The target is the DNA/RNA-binding protein Alba-like domain-containing protein from Yarrowia.

Target sequence: MTDTKQITNNSSIHDTVEQSHKQLLADHQVKLSATGKGCTKIITVVQLVKQLAGNKGDENGKTIFQYNRISSNDSGDKPAPQLDIVLSLAQVAELDTPEWTLQTELPVHPKKTKKSKKA

Starting minibinder sequence: MDKIDPAIIILQFSADFLLKAISSGGTKSELDSAIEELKDYFKTKDTSSEVDEIIDQFEEQKDEILEFFD

Predicted starting complex, target first:
Amino acid sequence: MTDTKQITNNSSIHDTVEQSHKQLLADHQVKLSATGKGCTKIITVVQLVKQLAGNKGDENGKTIFQYNRISSNDSGDKPAPQLDIVLSLAQVAELDTPEWTLQTELPVHPKKTKKSKKA
Amino acid sequence: MDKIDPAIIILQFSADFLLKAISSGGTKSELDSAIEELKDYFKTKDTSSEVDEIIDQFEEQKDEILEFFD
Repeated sequence: MTDTKQITNNSSIHDTVEQSHKQLLADHQVKLSATGKGCTKIITVVQLVKQLAGNKGDENGKTIFQYNRISSNDSGDKPAPQLDIVLSLAQVAELDTPEWTLQTELPVHPKKTKKSKKA
Repeated sequence: MDKIDPAIIILQFSADFLLKAISSGGTKSELDSAIEELKDYFKTKDTSSEVDEIIDQFEEQKDEILEFFD
């Protein structure tokens, strides 16, 4: 059973990225989770892991598959965001469900849709 | 998910801006620019406190990101 790494606001970015990158390469998959203030940190960690594994000096590097699950955590006074992320070197059939979103390309913000106009 | 907390949508867009800065080398100048683009993007849409909190959290992480690339 792969352990899910819990990311908090106190987590070390450097240590977490290093551990997650090693696990991704060894197990071909790494699972991370965060709530509340940890959600921005998990985003940072995931992006850095993908940079290390996917493109840095690597030509035959494969696309890193990222599965996101976004939910609301009600355990406190107010709802807080909960973000679960799985990084994988291959598609994961178990995550092909409505709860999980496969992100193989980054979302393009709206103003990039149309630049068409001439030159 | 039919009903998504706006903070989650903001987190997803923030990831896109942060990735651009990291892919460009992760220099202080590029991280600062990415955060400014994020501020400018949401300034025209919504100035809610949720956006401000998310931006503040990424500002706090900037130094750690820079140390990672040092």

All structures and outcomes described here are computed predictions, not laboratory measurements.

## Mutant 1

The starting design is the first template. In its helix 3, Gln57 touches target Lys37 and hydrogen-bonds to Thr40, while binder Ile65 rests on target Thr44. Is Gln57Ile with Ile65Gln expected to increase affinity?

Prediction: No; a large decrease is expected, and no reliable complex emerges. Swapping polar and nonpolar side chains probably sacrifices both a hydrogen bond and useful packing.

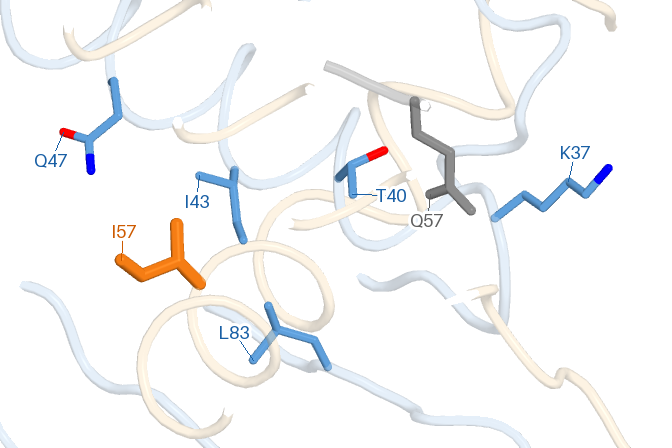
Gln57Ile overlaid on the template's pose near target Lys37, Thr40 and Ile43, with the old side chain gray, the new one orange and target residues blue. Throughout, dashed lines are the polar contacts of just the one model drawn; the description keeps to bonds found in a majority of the models.

## Mutant 2

Leu11Gly removes a helix 1 side chain lying against target Cys39, Thr40 and Ile43, and Gln57Lys replaces a hydrogen-bond partner of that threonine. Does this mutant bind less or more avidly than the template?

Prediction: Far less avidly, with no dependable pose. Glycine may leave a cavity and loosen the helix, while lysine may repel target Lys37.

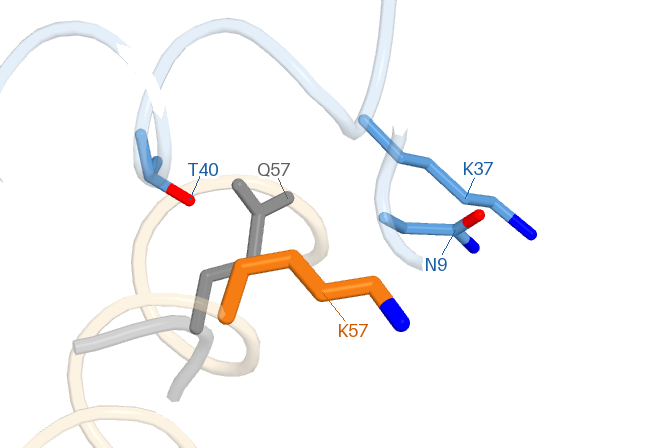
Gln57Lys beside target Asn9, Lys37 and Thr40.

## Mutant 3

Along binder helix 1, Ala15 grazes target Ile43 and Gln47, Leu19 meets target Gln47, and Ile22 meets target Leu48 and Gln51. Would Ala15Ile, Leu19Gln and Ile22Val leave binding unaffected?

Prediction: No, binding would rise, and this becomes the template. In a shifted pose, Ile15 reaches target Ile43, Asn68 and Leu83. Gln19 hydrogen-bonds to target Lys50 and Gln103, and the Val22 backbone to target Gln51. Filling a largely nonpolar patch while satisfying its polar neighbors plausibly helps, though no single edit can be credited.

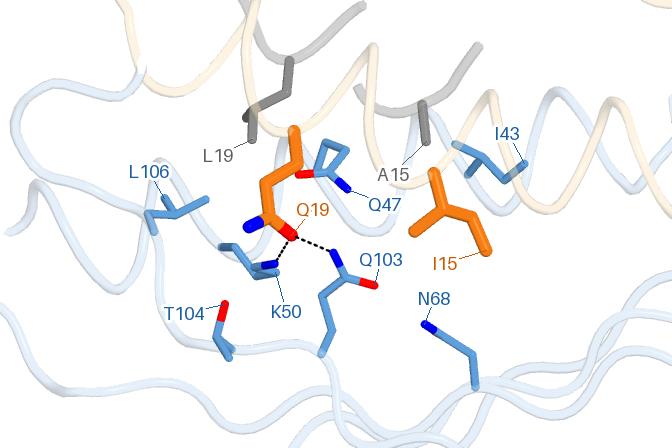
Leu19Gln and Ala15Ile among target Ile43, Lys50, Asn68 and Gln103.

## Mutant 4

Ile4Leu, Lys20Arg and Glu67Asp alter helical binder residues that lack lasting target contacts. Do they impair binding?

Prediction: No; binding is left about the same, and the template stays. Leu4 settles against target Ser72, Pro79, Ala80 and Pro81, while the other two remain unengaged. Added contact need not bring a net gain.

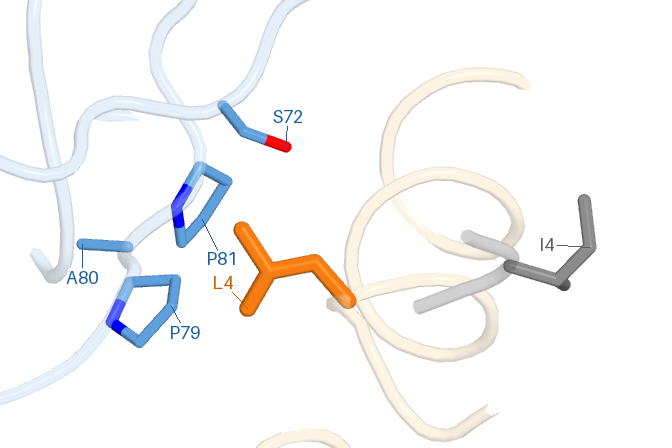
Ile4Leu near target Ser72, Pro79, Ala80 and Pro81, with the template overlaid on the new pose.

## Mutant 5

Binder Leu11 touches target Cys39, Ile43 and Pro81; Phe58 covers target Thr40 and Ile43; Glu64 meets target Ile13; Lys20 has no regular partner. Do Leu11His, Lys20Arg, Phe58Ala and Glu64Met help, hurt or make no difference?

Prediction: They hurt badly, leaving the binder's placement uncertain. A polar histidine and a small alanine probably strip nonpolar cover from target Ile43.

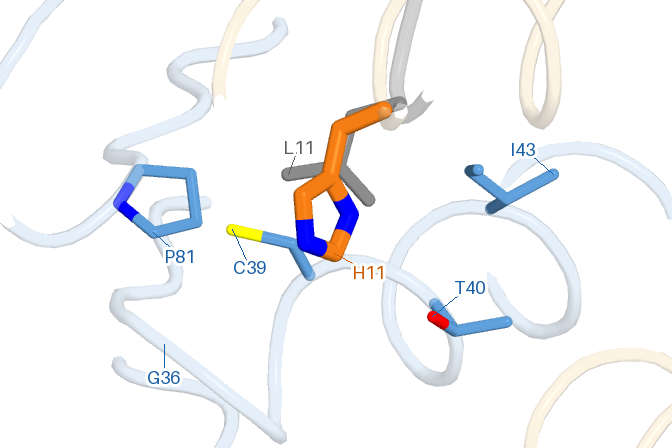
Leu11His beside target Cys39, Thr40, Ile43 and Pro81.

## Mutant 6

Binder Ile15 sits against target Ile43, Asn68 and Leu83; Glu64 against target Ile13; and Phe68 against target Val17, Leu48 and Leu52. Glu30, in binder helix 2, is unengaged. Are Ile15Val, Glu30Ala, Glu64Val and Phe68Asn expected to increase affinity?

Prediction: No; a steep decrease is expected, without a convincing pose. Shortening residue 15 and making residue 68 polar may weaken two hydrophobic patches at once.

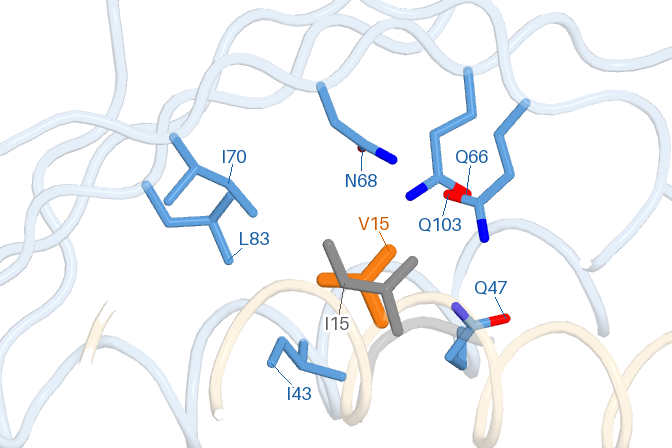
Ile15Val among target Ile43, Asn68 and Leu83.

## Mutant 7

In binder helix 3, Glu50 is free, Glu53 brushes target Lys37, and Ile54 and Gln57 lean on target Thr40, the glutamine also hydrogen-bonding to it. With Glu50Asp, Glu53Asp, Ile54Asn and Gln57Glu, is binding less or more avid?

Prediction: Much less avid, and no clear binding arrangement appears. Asparagine offers less nonpolar surface and glutamate lacks glutamine's hydrogen-bond donor, so the fit around target Thr40 may suffer.

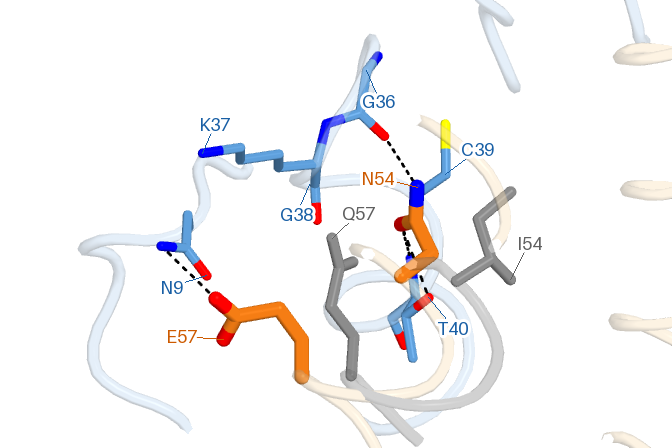
Ile54Asn and Gln57Glu near target Lys37, Cys39 and Thr40.

## Mutant 8

Binder Lys20 has no steady partner, while Phe69, at the end of helix 3, lies on target Leu48 and Gln51. Is it true that Lys20Arg and Phe69Leu would leave binding unaffected?

Prediction: No, binding would rise, and both edits enter the template. Arg20 reaches target Leu106, and Leu69 keeps the ring's partners. Either the added reach or an easier aliphatic fit could contribute, although Lys20Arg brings no evident gain in mutant 4.

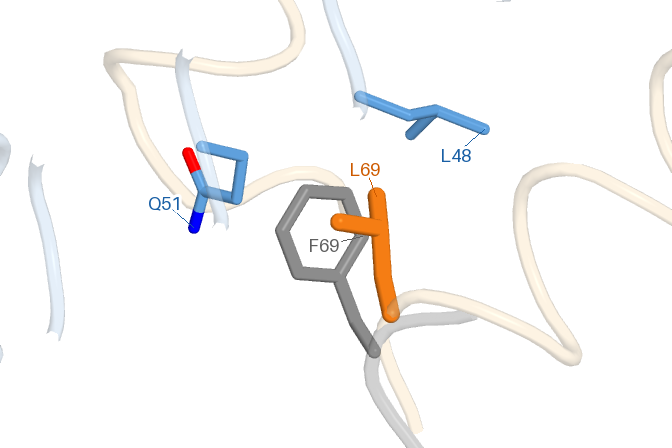
Phe69Leu beside target Leu48 and Gln51.

## Mutant 9

Binder Ala7 grazes target Pro81, and Leu11 nestles among target Cys39, Ile43, Ile70 and Pro81. Gln19 hydrogen-bonds to target Lys50 and the Thr104 backbone; Leu69 touches target Leu48 and Gln51. Do Ala7Leu, Leu11Phe, Gln19Ile and Leu69Glu impair binding?

Prediction: Yes, severely, and no trustworthy pose remains. Likely costs include crowding at position 11, lost hydrogen bonds at 19 and a charge against target Leu48.

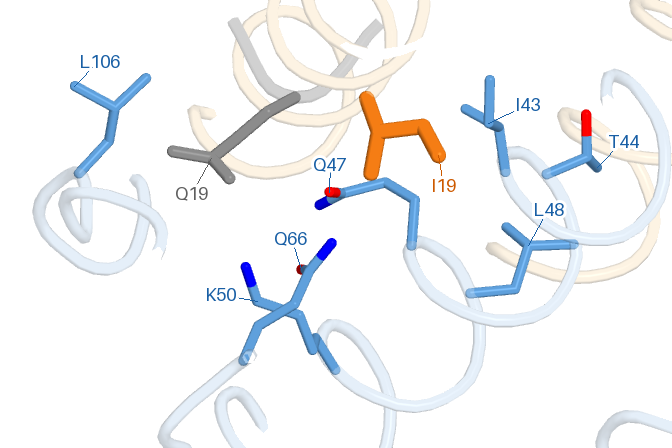
Gln19Ile overlaid on the template's pose near target Gln47, Lys50 and Leu106.

## Mutant 10

Binder Ile8 contacts target Ile70, and Ile54 contacts target Thr40. How would you rate Ile8Met with Ile54Val: helpful, harmful or neutral?

Prediction: Neutral, so neither is kept. Both retain their partners and Met8 adds target Ser71, while binder Leu11 loses target Ile43. These positions seem to tolerate modest nonpolar substitutions.

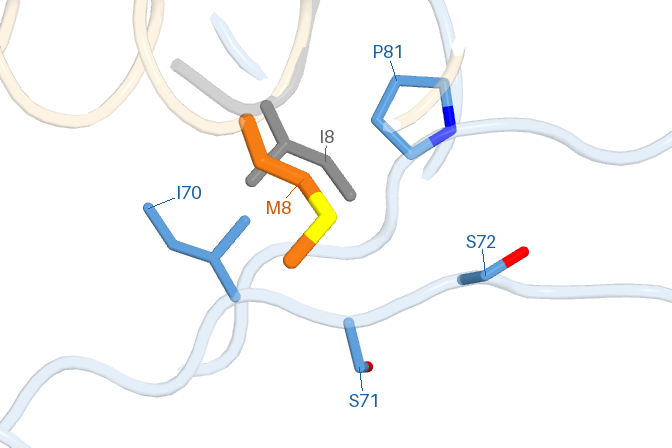
Ile8Met beside target Ile70, Ser71, Ser72 and Pro81.

## Mutant 11

Ser23, in binder helix 1, only skims target Gln47, and binder Glu67 has no lasting contact. Is Ser23Pro with Glu67Asp expected to increase affinity?

Prediction: No; a large decrease is expected. Pro23 brushes target Gln51 and Glu105. Farther along the helix, binder Asp16 and Gln19 lose hydrogen bonds to target Gln103 and Lys50, respectively, and Ile15 leaves target Leu83. Proline lacks a backbone amide hydrogen and may distort the helix.

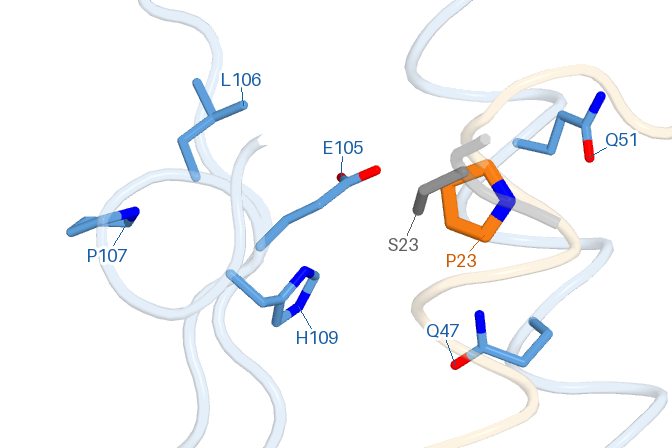
Ser23Pro near target Gln47, Gln51 and Glu105.

## Mutant 12

Ser23Pro, beside target Gln47, now comes with Ile54Val, which trims a side chain resting on target Thr40. Does this pair bind less or more avidly than the template?

Prediction: Far less avidly. The pose shifts, Val54 only skims target Thr40, and Asp16 again loses its bond to target Gln103. Proline is the likely cause, since its companion edits here and in mutant 11 both occur in neutral mutants.

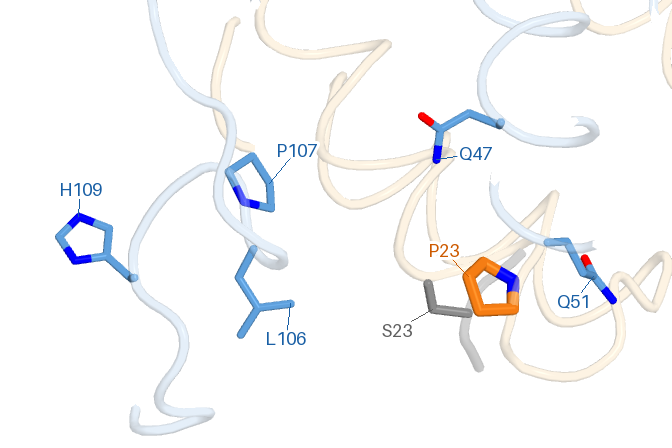
Ser23Pro near target Gln47, Gln51 and Leu106.

## Mutant 13

Binder Gln12 touches target Ile70, Leu18 touches target Ile43, Ile55 has no target partner, and Phe68 spans target His14, Val17, Leu48 and Leu52. Would Gln12Arg, Leu18Met, Ile55Val and Phe68Ile leave binding unaffected?

Prediction: No, binding would rise, and all four join the template. Arg12 and Met18 keep the same partners, Ile68 fits against target Ile13, His14 and Leu48, and binder Glu64 gains a hydrogen bond to the target His14 backbone. Helix 3 may seat better, but the edits' contributions cannot be separated.

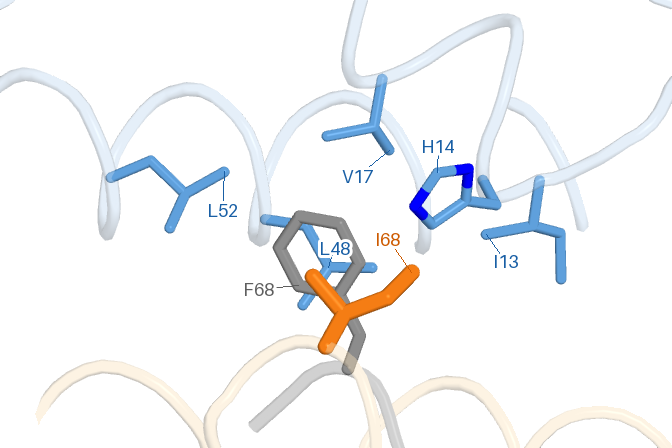
Phe68Ile among target Ile13, His14, Val17, Leu48 and Leu52.

## Mutant 14

Binder Ile15 contacts target Ile43, Asn68 and Leu83; Phe58 covers target Thr40 and Ile43; Glu64 bonds to the target His14 backbone. Do Ile15Phe, Phe58Ile and Glu64His impair binding?

Prediction: Yes, greatly. The binder shifts, with Phe15 meeting target Ile43, Gln47 and Gln66. Ile58 disengages, His64 lacks the backbone bond, and helix 1 loses hydrogen bonds to target Lys50 and Gln103. Position 15 seems overfilled and 58 underfilled, suggesting that shape matters as well as hydrophobicity.

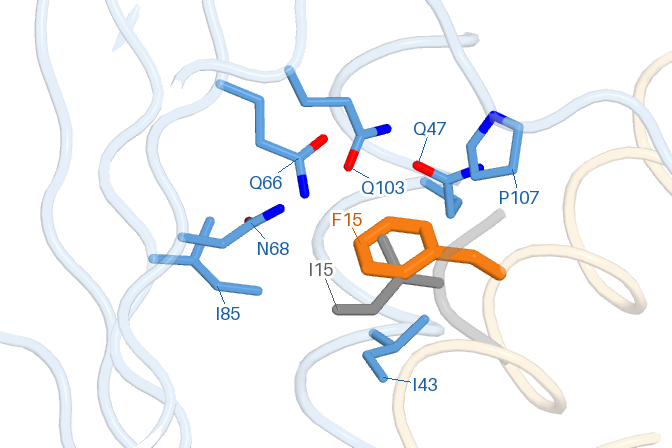
Ile15Phe among target Ile43, Gln47, Gln66 and Asn68.

## Mutant 15

Asp5Phe changes an unengaged helix 1 residue, while Ile15Asp and Phe58Asn replace two partners of target Ile43. Does the combination help, hurt or do neither?

Prediction: It hurts greatly, with no well-defined complex. Burying a carboxylate and an amide against nonpolar surface would probably cost their bonds to water and return little.

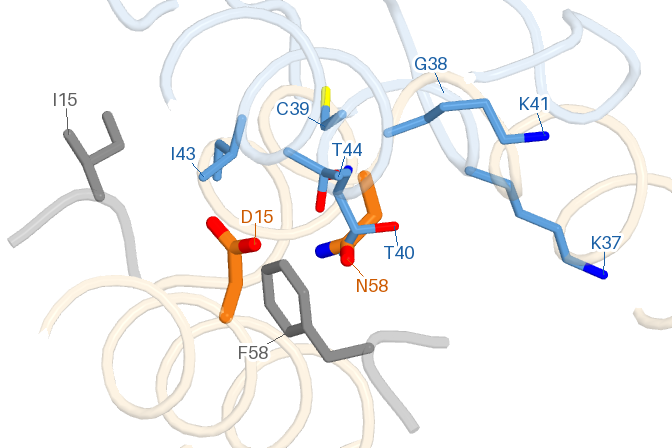
Ile15Asp and Phe58Asn overlaid on the template's pose near target Thr40, Ile43 and Thr44.

## Mutant 16

Binder Leu11 lies against target Cys39 and Pro81, and Gln57 hydrogen-bonds to target Thr40. Are Leu11Val and Gln57Thr expected to increase affinity?

Prediction: No; a sharp decrease is expected. Val11 leaves target Cys39 and touches Ile70, Pro81 and Leu83. Thr57 meets target Thr40 without a hydrogen bond, and helix 1 loses bonds to target Lys50 and Gln103. Both replacements may simply be too short.

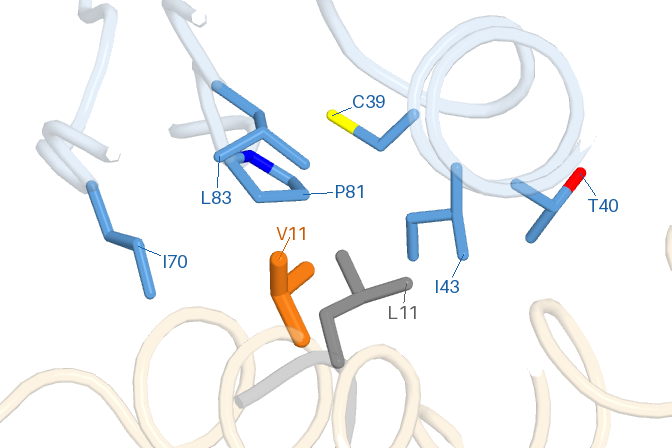
Leu11Val among target Cys39, Ile70, Pro81 and Leu83.

## Mutant 17

On binder helix 1, Arg12 rests on target Ile70 and Met18 on target Ile43. Does the Arg12Tyr, Met18Thr mutant bind less or more avidly?

Prediction: Much less avidly. Tyr12 finds no stable partner, Thr18 only grazes target Ile43, Thr44 and Gln47, and Gln19 loses its bond to the target Thr104 backbone. A rigid ring and a short, branched side chain apparently cannot follow the surface as their predecessors do.

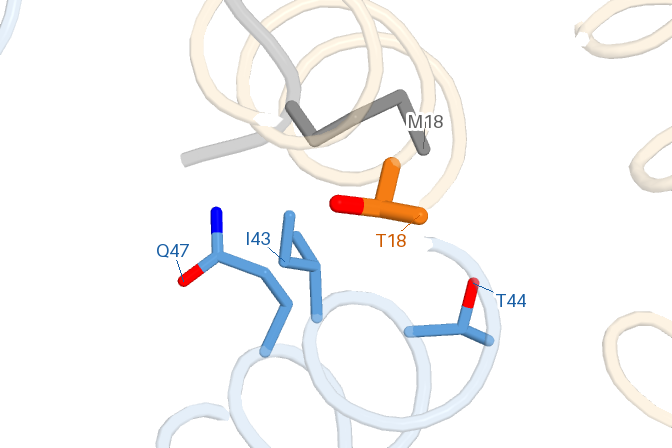
Met18Thr beside target Ile43, Thr44 and Gln47.

## Mutant 18

Binder Met18 and Phe58 share target Ile43, while Val22 sits against target Gln47 and Gln51. Is it true that Met18Arg, Val22Leu and Phe58Gln would leave binding unaffected?

Prediction: No, binding would drop steeply, and the binder cannot be placed reliably. Charged and polar groups around target Ile43 are a plausible cause; the effect of Val22Leu alone is unknown.

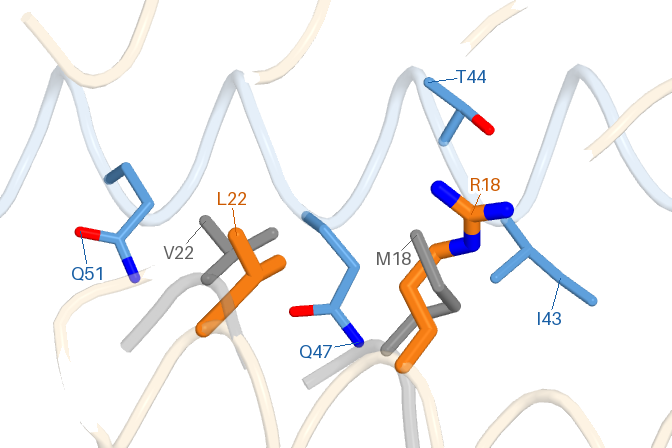
Val22Leu and Met18Arg near target Ile43, Thr44, Gln47 and Gln51.

## Mutant 19

Met1, in the binder's opening loop, has no persistent contact, and Ala7 just reaches target Pro81. Do Met1Ser and Ala7Met impair binding?

Prediction: No, they improve it, and both are kept. Ser1 brushes target Lys78 and Pro79, and Met7 still only grazes target Pro81. These faint contacts do not explain the gain.

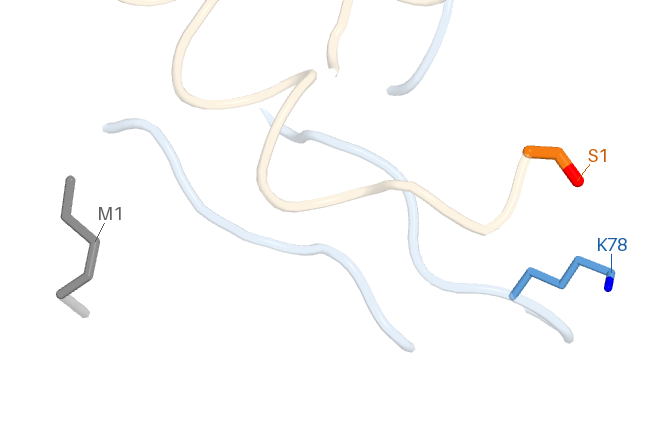
Met1Ser near target Lys78, with the previous template overlaid on the new pose.

## The resulting design

Mutant 19 is the best design overall, carrying its own edits and those of mutants 3, 8 and 13. It is predicted to bind far better than the start, with a confidently modelled interface.

Final sequence: SDKIDPMIIILRFSIDFMQRAVSSGGTKSELDSAIEELKDYFKTKDTSSEVDEIVDQFEEQKDEILEILD

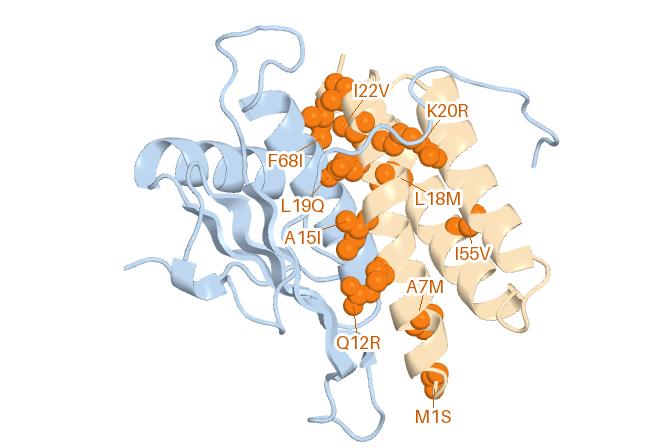
The whole final complex, with the target pale blue, the binder pale orange and side chains that differ from the start as orange spheres.

## What this target wants

The predictions favor a nonpolar center formed by two binder helices. Leu11 meets target Cys39 and Pro81, while Ile15, Met18 and Phe58 surround target Ile43. The preferred shapes appear to be leucine at 11, a medium branched chain at 15, a longer nonpolar chain at 18 and an aromatic ring at 58. Binder Ile8 and Arg12 cover target Ile70, and aliphatic Ile65, Ile68 and Leu69 gather on target Leu48.

Around this center, the predictions favor polar side chains that can reach hydrogen-bond partners: Asp16 and Gln19 for the target's Lys50, Gln103 and Thr104 region, Gln57 and Gln61 for the target's Thr40 and Thr44 patch, and Glu64 for the target His14 backbone.

They disfavor proline at binder position 23, polar or charged replacements in the nonpolar patches, marked size changes at 11 or 58, a ring at 15, and giving up Gln57. Because the edits come in groups, these single-position preferences remain inferences.